Researcher: The target is a PTS EIIB type-2 domain-containing protein: MAQILLGTVTLRIGLWRRCGTSIRKTDRRSDMTERVTKTASDVKLIVFACEAGMGSSLMGANQLKKMVKKAKLGIAVVHRPVGQLADDADVIVVHQGLAKQAREKVPTAAIVPFVLFMNDPSVKQLVATLKAGEPVVSKI

The starting nanobody, numbered sequentially along its chain, is: DVQLQASGGGSVQAGGSLRLSCVASQNIINFGTVGWYRQVPGSQRERVALIVDEQIADAGSVEGRFTISRDNAKNSIYLQMNNLKPEDSAVYYCRAYYDEDYWGQGTQVTVSS

This is the structural model for those sequences.
Amino acid sequence: MAQILLGTVTLRIGLWRRCGTSIRKTDRRSDMTERVTKTASDVKLIVFACEAGMGSSLMGANQLKKMVKKAKLGIAVVHRPVGQLADDADVIVVHQGLAKQAREKVPTAAIVPFVLFMNDPSVKQLVATLKAGEPVVSKI
Amino acid sequence: DVQLQASGGGSVQAGGSLRLSCVASQNIINFGTVGWYRQVPGSQRERVALIVDEQIADAGSVEGRFTISRDNAKNSIYLQMNNLKPEDSAVYYCRAYYDEDYWGQGTQVTVSS
């Protein structure tokens, strides 16, 4: 269980401190709150990402692929190690512990972190959102 | 050393057709993702079509006028472009991603009205 009792996580402030001279928390709303948003009809490739060599990641990717197929979405689902992510992905479904790395590597994708390799609520919600034709908004 | 060679571009009148070809120097297009992208000067590169493994994942958002195909025996991917419009004028790039990201050199398509 990660340390979640802190009211302020230094990593969230760390983005702000990364360069020390970069644009910090600005007054401009779009700079601070804009998240990648993908129109449902533009989502053609979902990449399920985790560390290389994790067998449970393949099971999670296959479950997502089956859910997408059952919903008749016509969306391709592939599995990749996080080190092999590229900007061909429209949505990246990634283990929570690697979500920041995925966002930094592919800033153009909508990032959907998961916690459970099977039956994850966020993964189920992603499929429901796409089935409803609603936009996918990056969680980070 | 690994190359994607794009060809088949040219000038055509509106309503015409072109077939783009992209030949890989090694077997890098049989698996993974392969696709066609286009770019007009001053704009961002836009995906036109995508194949993932054995599945056509994006048949072309250009109103169904473009068809991507792959011939694994020839290490080639193709883009059949029908009913061309002036706004289709761009440099077209093929891309293959398997374990690394490979791009063709581009082929110019110019559609006159």

Modeller: All structures and binding effects here are inferred by computation, not measured.

Researcher: Should I expect the binder substitutions Gln55Ser and Arg95His to leave binding intact, or change it?

Modeller: Change it, much for the worse, with no reliable pose predicted. Gln55 in CDR2 rests on target Ala76, and Arg95 in CDR3 forms a salt bridge with target Asp87. Histidine is shorter and mostly uncharged, so it probably cannot keep that bridge, though either substitution could be responsible.

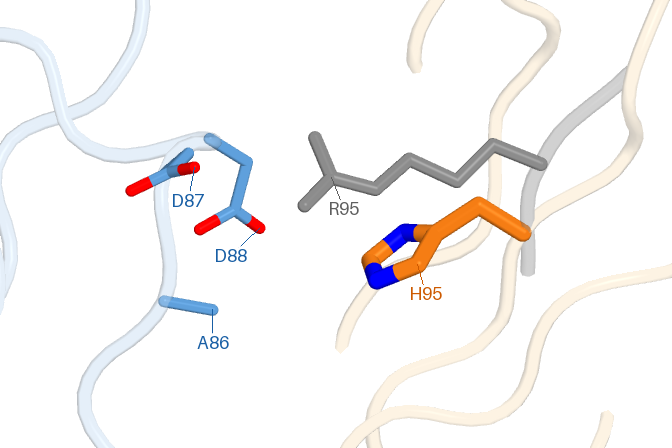
Arg95His near target Ala86, Asp87 and Asp88, with the old side chain gray, the new one orange and target residues blue. These views use one predicted model apiece and draw its polar contacts as dashes; the text counts only contacts that most of the models share.

Researcher: Does Ala57Val improve binding, or is it a liability?

Modeller: It improves predicted binding and becomes the running best. In CDR2, Ala57 only grazes target Lys44, Gly74 and Ala76, whereas valine packs against Lys44 and Ala76. The added nonpolar bulk seems to outweigh losing binder Arg47's hydrogen bond to the target's Asp88 backbone and binder Leu50's packing on target Leu45.

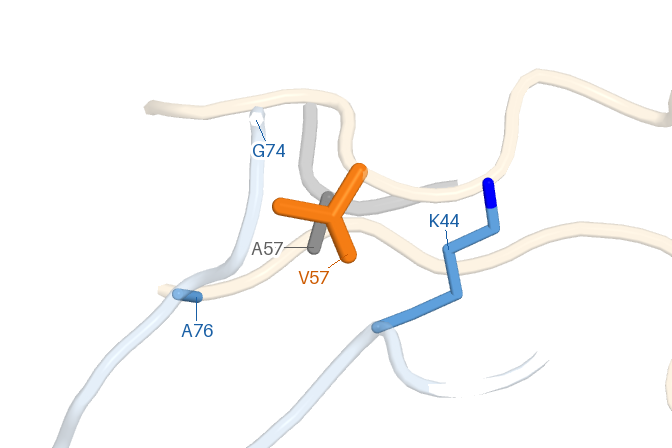
Ala57Val beside target Lys44, Gly74 and Ala76.

Researcher: Claim: the Tyr97Phe variant is a better binder than the running best. Agree or disagree?

Modeller: Disagree; it is predicted to bind far worse. Tyr97 in CDR3 lies against target Arg80, Gln84 and Ala86 and hydrogen-bonds to the Gln84 backbone. Phenylalanine lacks only the hydroxyl, yet finds no dependable placement, suggesting that the hydroxyl helps anchor the binder.

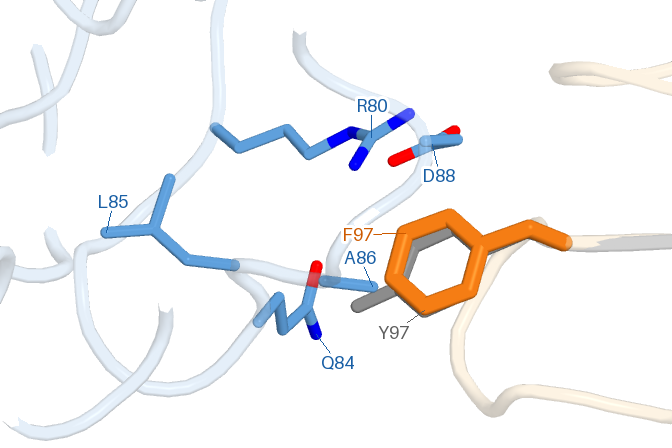
Tyr97Phe laid onto the earlier pose, near target Arg80, Gln84, Ala86 and Asp88.

Researcher: What should I expect from Thr33Ser with Tyr97Ser?

Modeller: A large predicted loss, with the docking left uncertain. Thr33 in CDR1 hydrogen-bonds to target Asp88, which serine might also do. At 97, serine has a hydroxyl but lacks tyrosine's ring and reach toward the target's Gln84 loop. This step cannot separate the two effects.

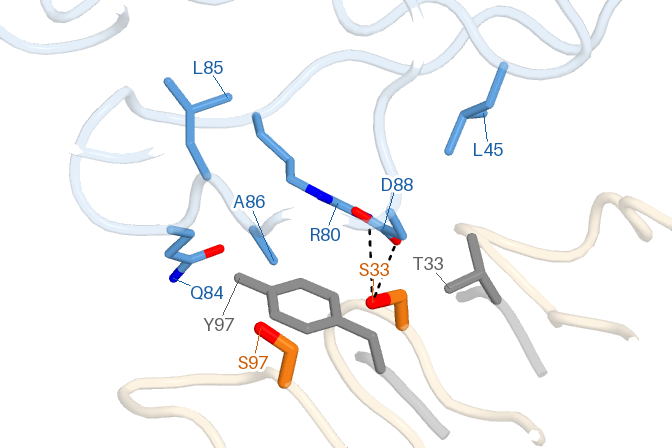
Tyr97Ser and Thr33Ser near target Arg80, Gln84, Ala86 and Asp88.

Researcher: Is Thr33Asp with Gln55Phe an improvement or a liability?

Modeller: A serious predicted liability, leaving no convincing complex. Aspartate puts a negative charge where Thr33 bonds to the acidic target Asp88, which may repel it. Phenylalanine adds a bulky ring where Gln55 skims target Gly74, Ile75 and Ala76. Either could be at fault.

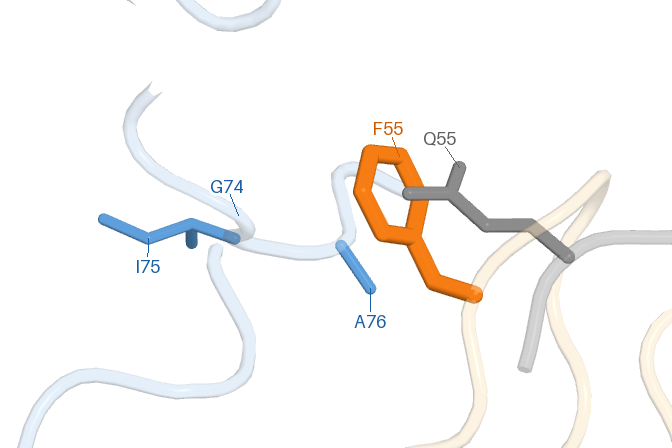
Gln55Phe beside target Gly74, Ile75 and Ala76.

Researcher: Claim: Leu50Ile beats the running best. Agree?

Modeller: Disagree; its predicted binding is worse. Leu50 in CDR2 brushes target Leu45, while isoleucine brushes both Leu45 and Asp88, and the pose shifts. Binder Val52 and Asp53 gain packing on target Val78, and binder Arg47 regains its backbone bond. However, binder Thr33, Arg47 and Val52 lose their respective contacts with target Asp88, Lys44 and Ala76. Branching nearer the backbone may seat the binder less well.

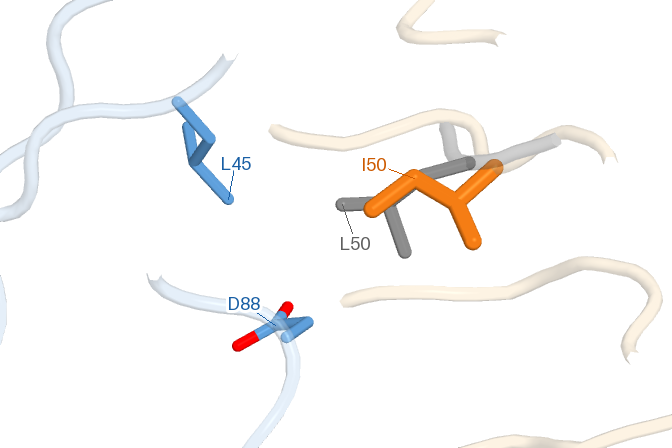
Leu50Ile near target Leu45 and Asp88, with the old binder laid onto the new pose.

Researcher: Should I expect Val57Met with Tyr98Asp to change binding?

Modeller: Yes, it is predicted to become much worse, with no settled pose. Methionine may be too long for valine's spot against target Lys44 and Ala76. Tyr98 in CDR3 hardly reaches target Gln84, but aspartate there adds negative charge near an acidic loop. Neither substitution is isolated.

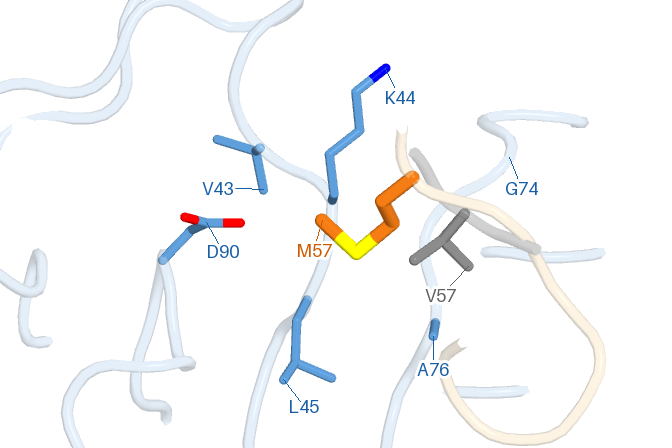
Val57Met laid onto the earlier pose, near target Lys44, Leu45 and Ala76.

Researcher: Does Tyr97Ile with Asp99Glu help or hurt?

Modeller: It hurts badly in the prediction, and the binder cannot be placed reliably. Isoleucine offers neither tyrosine's flat ring for target Arg80, Gln84 and Ala86 nor its hydroxyl. Asp99 in CDR3 only skims target Gln84 and glutamate keeps its charge, so position 97 is the likelier cause, though unproven.

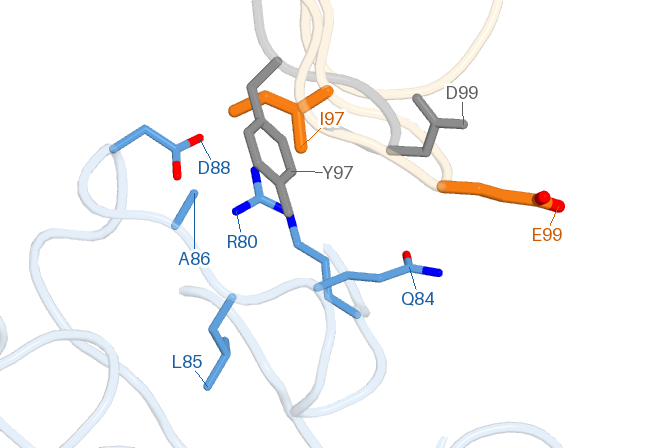
Tyr97Ile and Asp99Glu near target Arg80, Gln84, Ala86 and Asp88.

Researcher: Claim: Asp53Ser with Arg95Ile makes a better binder. Agree or disagree?

Modeller: Disagree; it is expected to bind far worse and has no trustworthy pose. Asp53 in CDR2 just grazes target Val78, while Arg95 pairs with target Asp87 and leans on Asp88. Isoleucine cannot form that salt bridge. Both losses involving Arg95 suggest its charge matters, but each includes a second substitution.

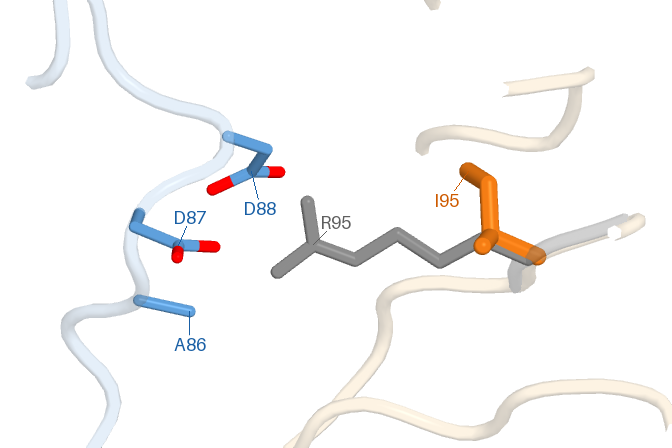
Arg95Ile laid onto the earlier pose, near target Ala86, Asp87 and Asp88.

Researcher: Would Tyr98Thr leave binding intact, or change it?

Modeller: Change it for the better, by prediction, so it joins Val57 in the running best. Both side chains make only glancing contact with target Gln84, which explains little. Binder Arg47 recovers its hydrogen bond to the target's Asp88 backbone, so the benefit may be indirect.

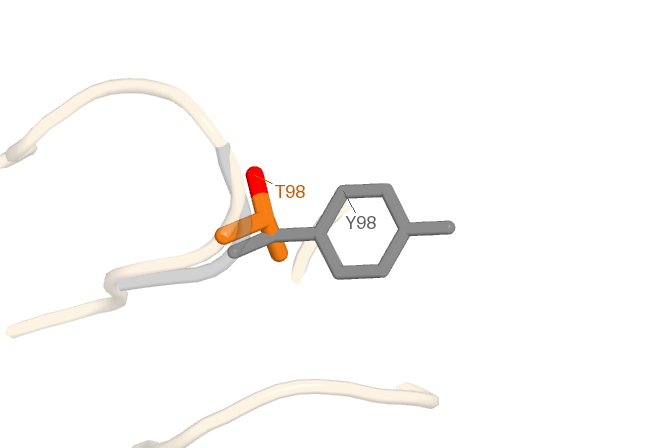
Tyr98Thr, with no target residue close enough to be drawn.

Researcher: Does Gly32Leu with Asp58Tyr improve binding, or is it a liability?

Modeller: It improves modelled binding, and both are carried forward. Gly32 in CDR1 has no steady contact, whereas leucine packs against target Arg80 and Gln84. Position 58 in CDR2 only brushes target Lys44 with either side chain. Binder Leu50 now packs on target Asp88, and binder Val52 and Asp53 on target Val78. Meanwhile, binder Arg47, Val52 and Tyr97 stop packing on target Lys44, Ala76 and Arg80, respectively. Leucine's new surface is a plausible cause, but the credit belongs to the pair.

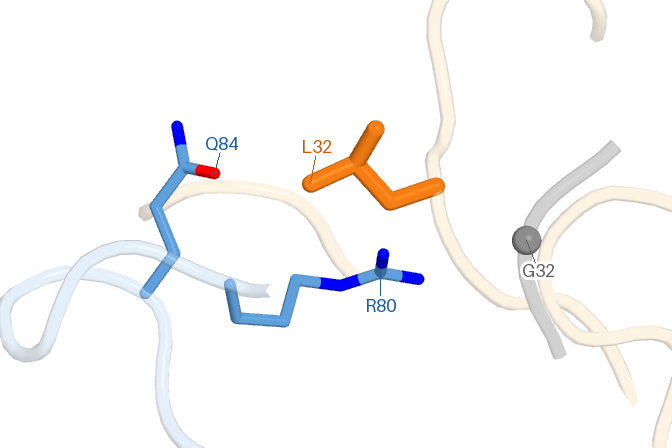
Gly32Leu beside target Arg80 and Gln84.

Researcher: Claim: Tyr97Val improves on this running best. Agree?

Modeller: Disagree; predicted binding is far worse. Here Tyr97 packs on target Ala86 and hydrogen-bonds to the target's Leu85 backbone. Valine loses the bond and merely grazes target Ala86 and Asp88, apparently too short and nonpolar for the job. Binder Leu50 also loses its packing on target Asp88, and binder Asp101 comes near the like-charged target Asp87.

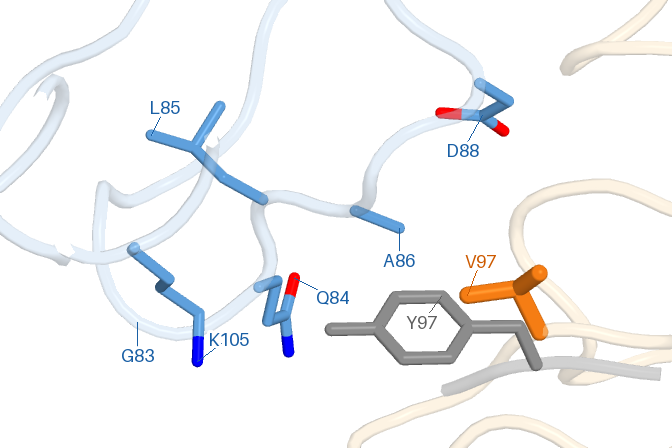
Tyr97Val near target Gln84, Leu85, Ala86 and Asp88.

Researcher: Should I expect Thr33Ser alone to change binding?

Modeller: No, predicted binding stays about the same, and the running best keeps threonine. Thr33 now only lightly touches target Arg80 and Asp88; serine hydrogen-bonds to Asp88 without a clear payoff. That points to Tyr97Ser as the trouble in the earlier pair, although the surrounding design has since changed.

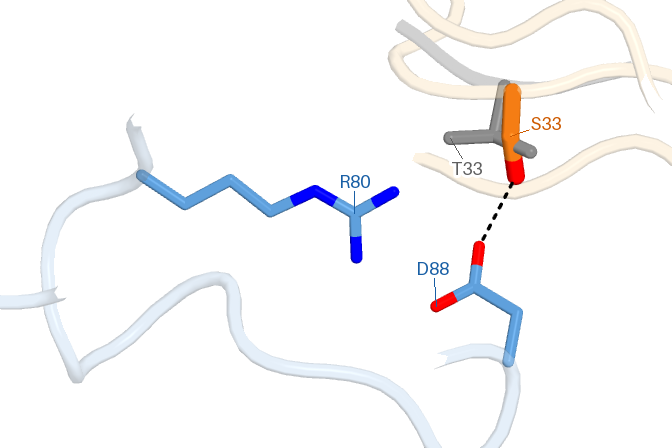
Thr33Ser beside target Arg80 and Asp88.

Researcher: Is Asp101Ser an improvement or a liability?

Modeller: A predicted improvement, and it enters the running best. Neither side chain at this CDR3 position touches the target steadily, so contacts don't explain the gain. Asp101 sits near target Asp87 in the starting design, so removing its charge may ease repulsion.

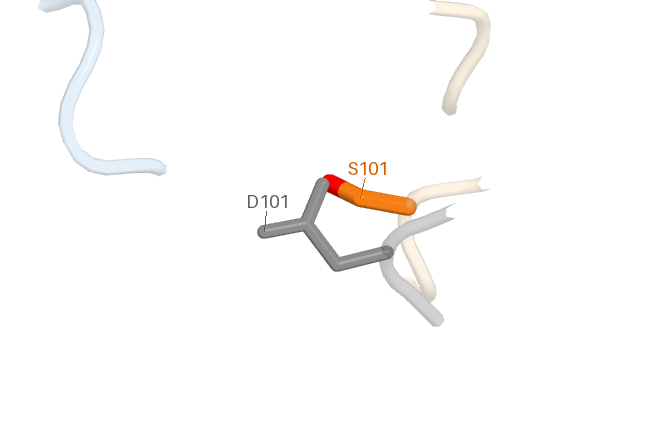
Asp101Ser, with no target residue close enough to be drawn.

Researcher: Claim: the Tyr97Gly variant is the better binder. Agree or disagree?

Modeller: Disagree; it is modelled as far worse. Tyr97 now packs against target Ala86 and Asp88 and hydrogen-bonds to Asp88, and glycine keeps none of this. New packing of binder Leu32 on target Gln84 and binder Val52 on target Leu45 does not compensate. Tyrosine's partners vary between designs, but its ring and hydroxyl together seem important throughout.

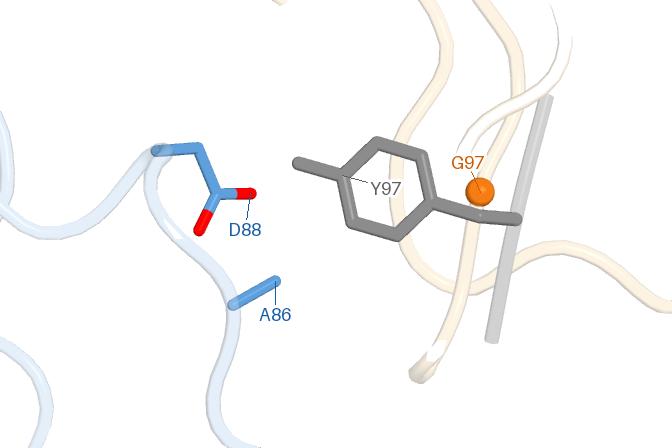
Tyr97Gly beside target Ala86 and Asp88.

Researcher: Should I expect Asp53Glu to leave binding intact?

Modeller: No, predicted binding falls sharply. Asp53 now packs on target Val78 and forms a salt bridge with target Arg80. Glutamate keeps the packing but loses the bridge, probably because its extra length misplaces the charge. Binder Leu32 and Leu50 also lose their packing on target Arg80 and Asp88, despite new contacts from binder Thr33 to target Arg80 and binder Val52 to target Leu45.

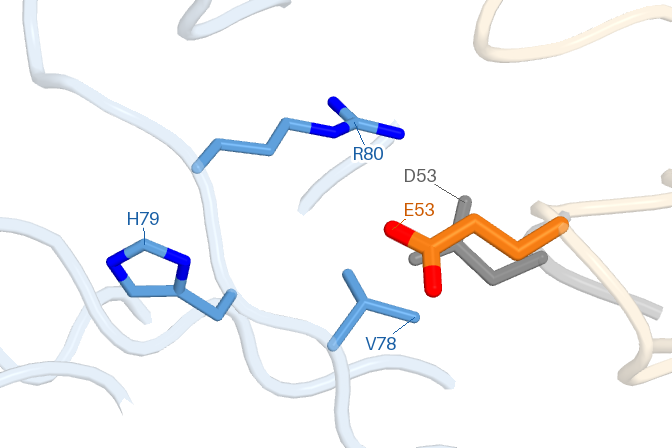
Asp53Glu beside target Val78, His79 and Arg80.

Researcher: Does Ile29Leu together with Asp53Glu improve binding, or is it a liability?

Modeller: It's a large predicted liability. Position 29 in CDR1 makes no steady contact with either side chain. Glu53 again misses the bridge to target Arg80, and binder Leu50 loses target Asp88. Binder Thr33 gains bonds to target Arg80 and Asp88, and binder Leu32 packs on target Gln84, without a rescue. Asp53Glu alone could account for the loss.

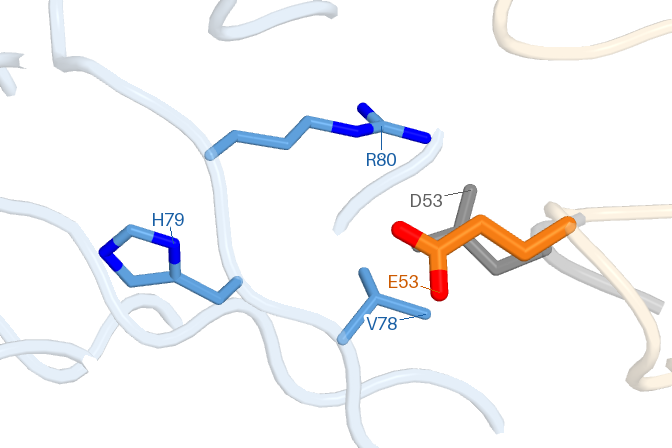
Asp53Glu in the variant with Ile29Leu, beside target Val78, His79 and Arg80.

Researcher: Which design is best overall?

Modeller: The one combining Gly32Leu, Ala57Val, Asp58Tyr, Tyr98Thr and Asp101Ser. It has a confidently modelled interface and is predicted to bind far better than the start: DVQLQASGGGSVQAGGSLRLSCVASQNIINFLTVGWYRQVPGSQRERVALIVDEQIVYAGSVEGRFTISRDNAKNSIYLQMNNLKPEDSAVYYCRAYTDESYWGQGTQVTVSS

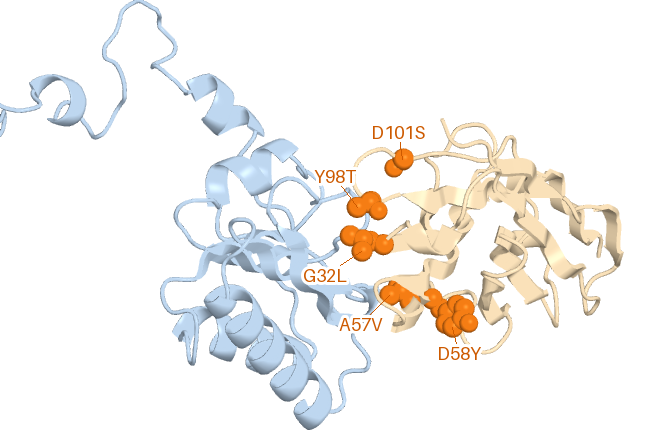
The final complex, with the target pale blue, the binder pale orange and side chains that differ from the start as orange spheres.

Researcher: What does this target want from a binder?

Modeller: The predictions favor matching its charges precisely. The target's acidic loop takes salt bridges from binder Arg95 to Asp87 and from framework Arg47 to Asp90. Target Arg80 pairs with the short binder Asp53, and target Lys44 with framework Glu63. Arg47 and Glu63 are never varied, so their roles rest on contacts alone. Binder position 97 favors tyrosine over every alternative tried, its ring and hydroxyl engaging target Ala86 and Asp88.

Around these, the predictions favor moderate nonpolar side chains on the binder: Leu32 against target Arg80, Leu50 against Asp88, Val52 against Val78 and Val57 against Lys44. Binder Gln55 adds packing on target Ala76 and a bond to the Val77 backbone. Small, uncharged polar residues suit binder positions 33, 98 and 101. The predictions argue against replacing Tyr97, lengthening Asp53 or swapping Leu50 for isoleucine, and, less conclusively, against removing Arg95 or placing negative charge near the target's acidic loop.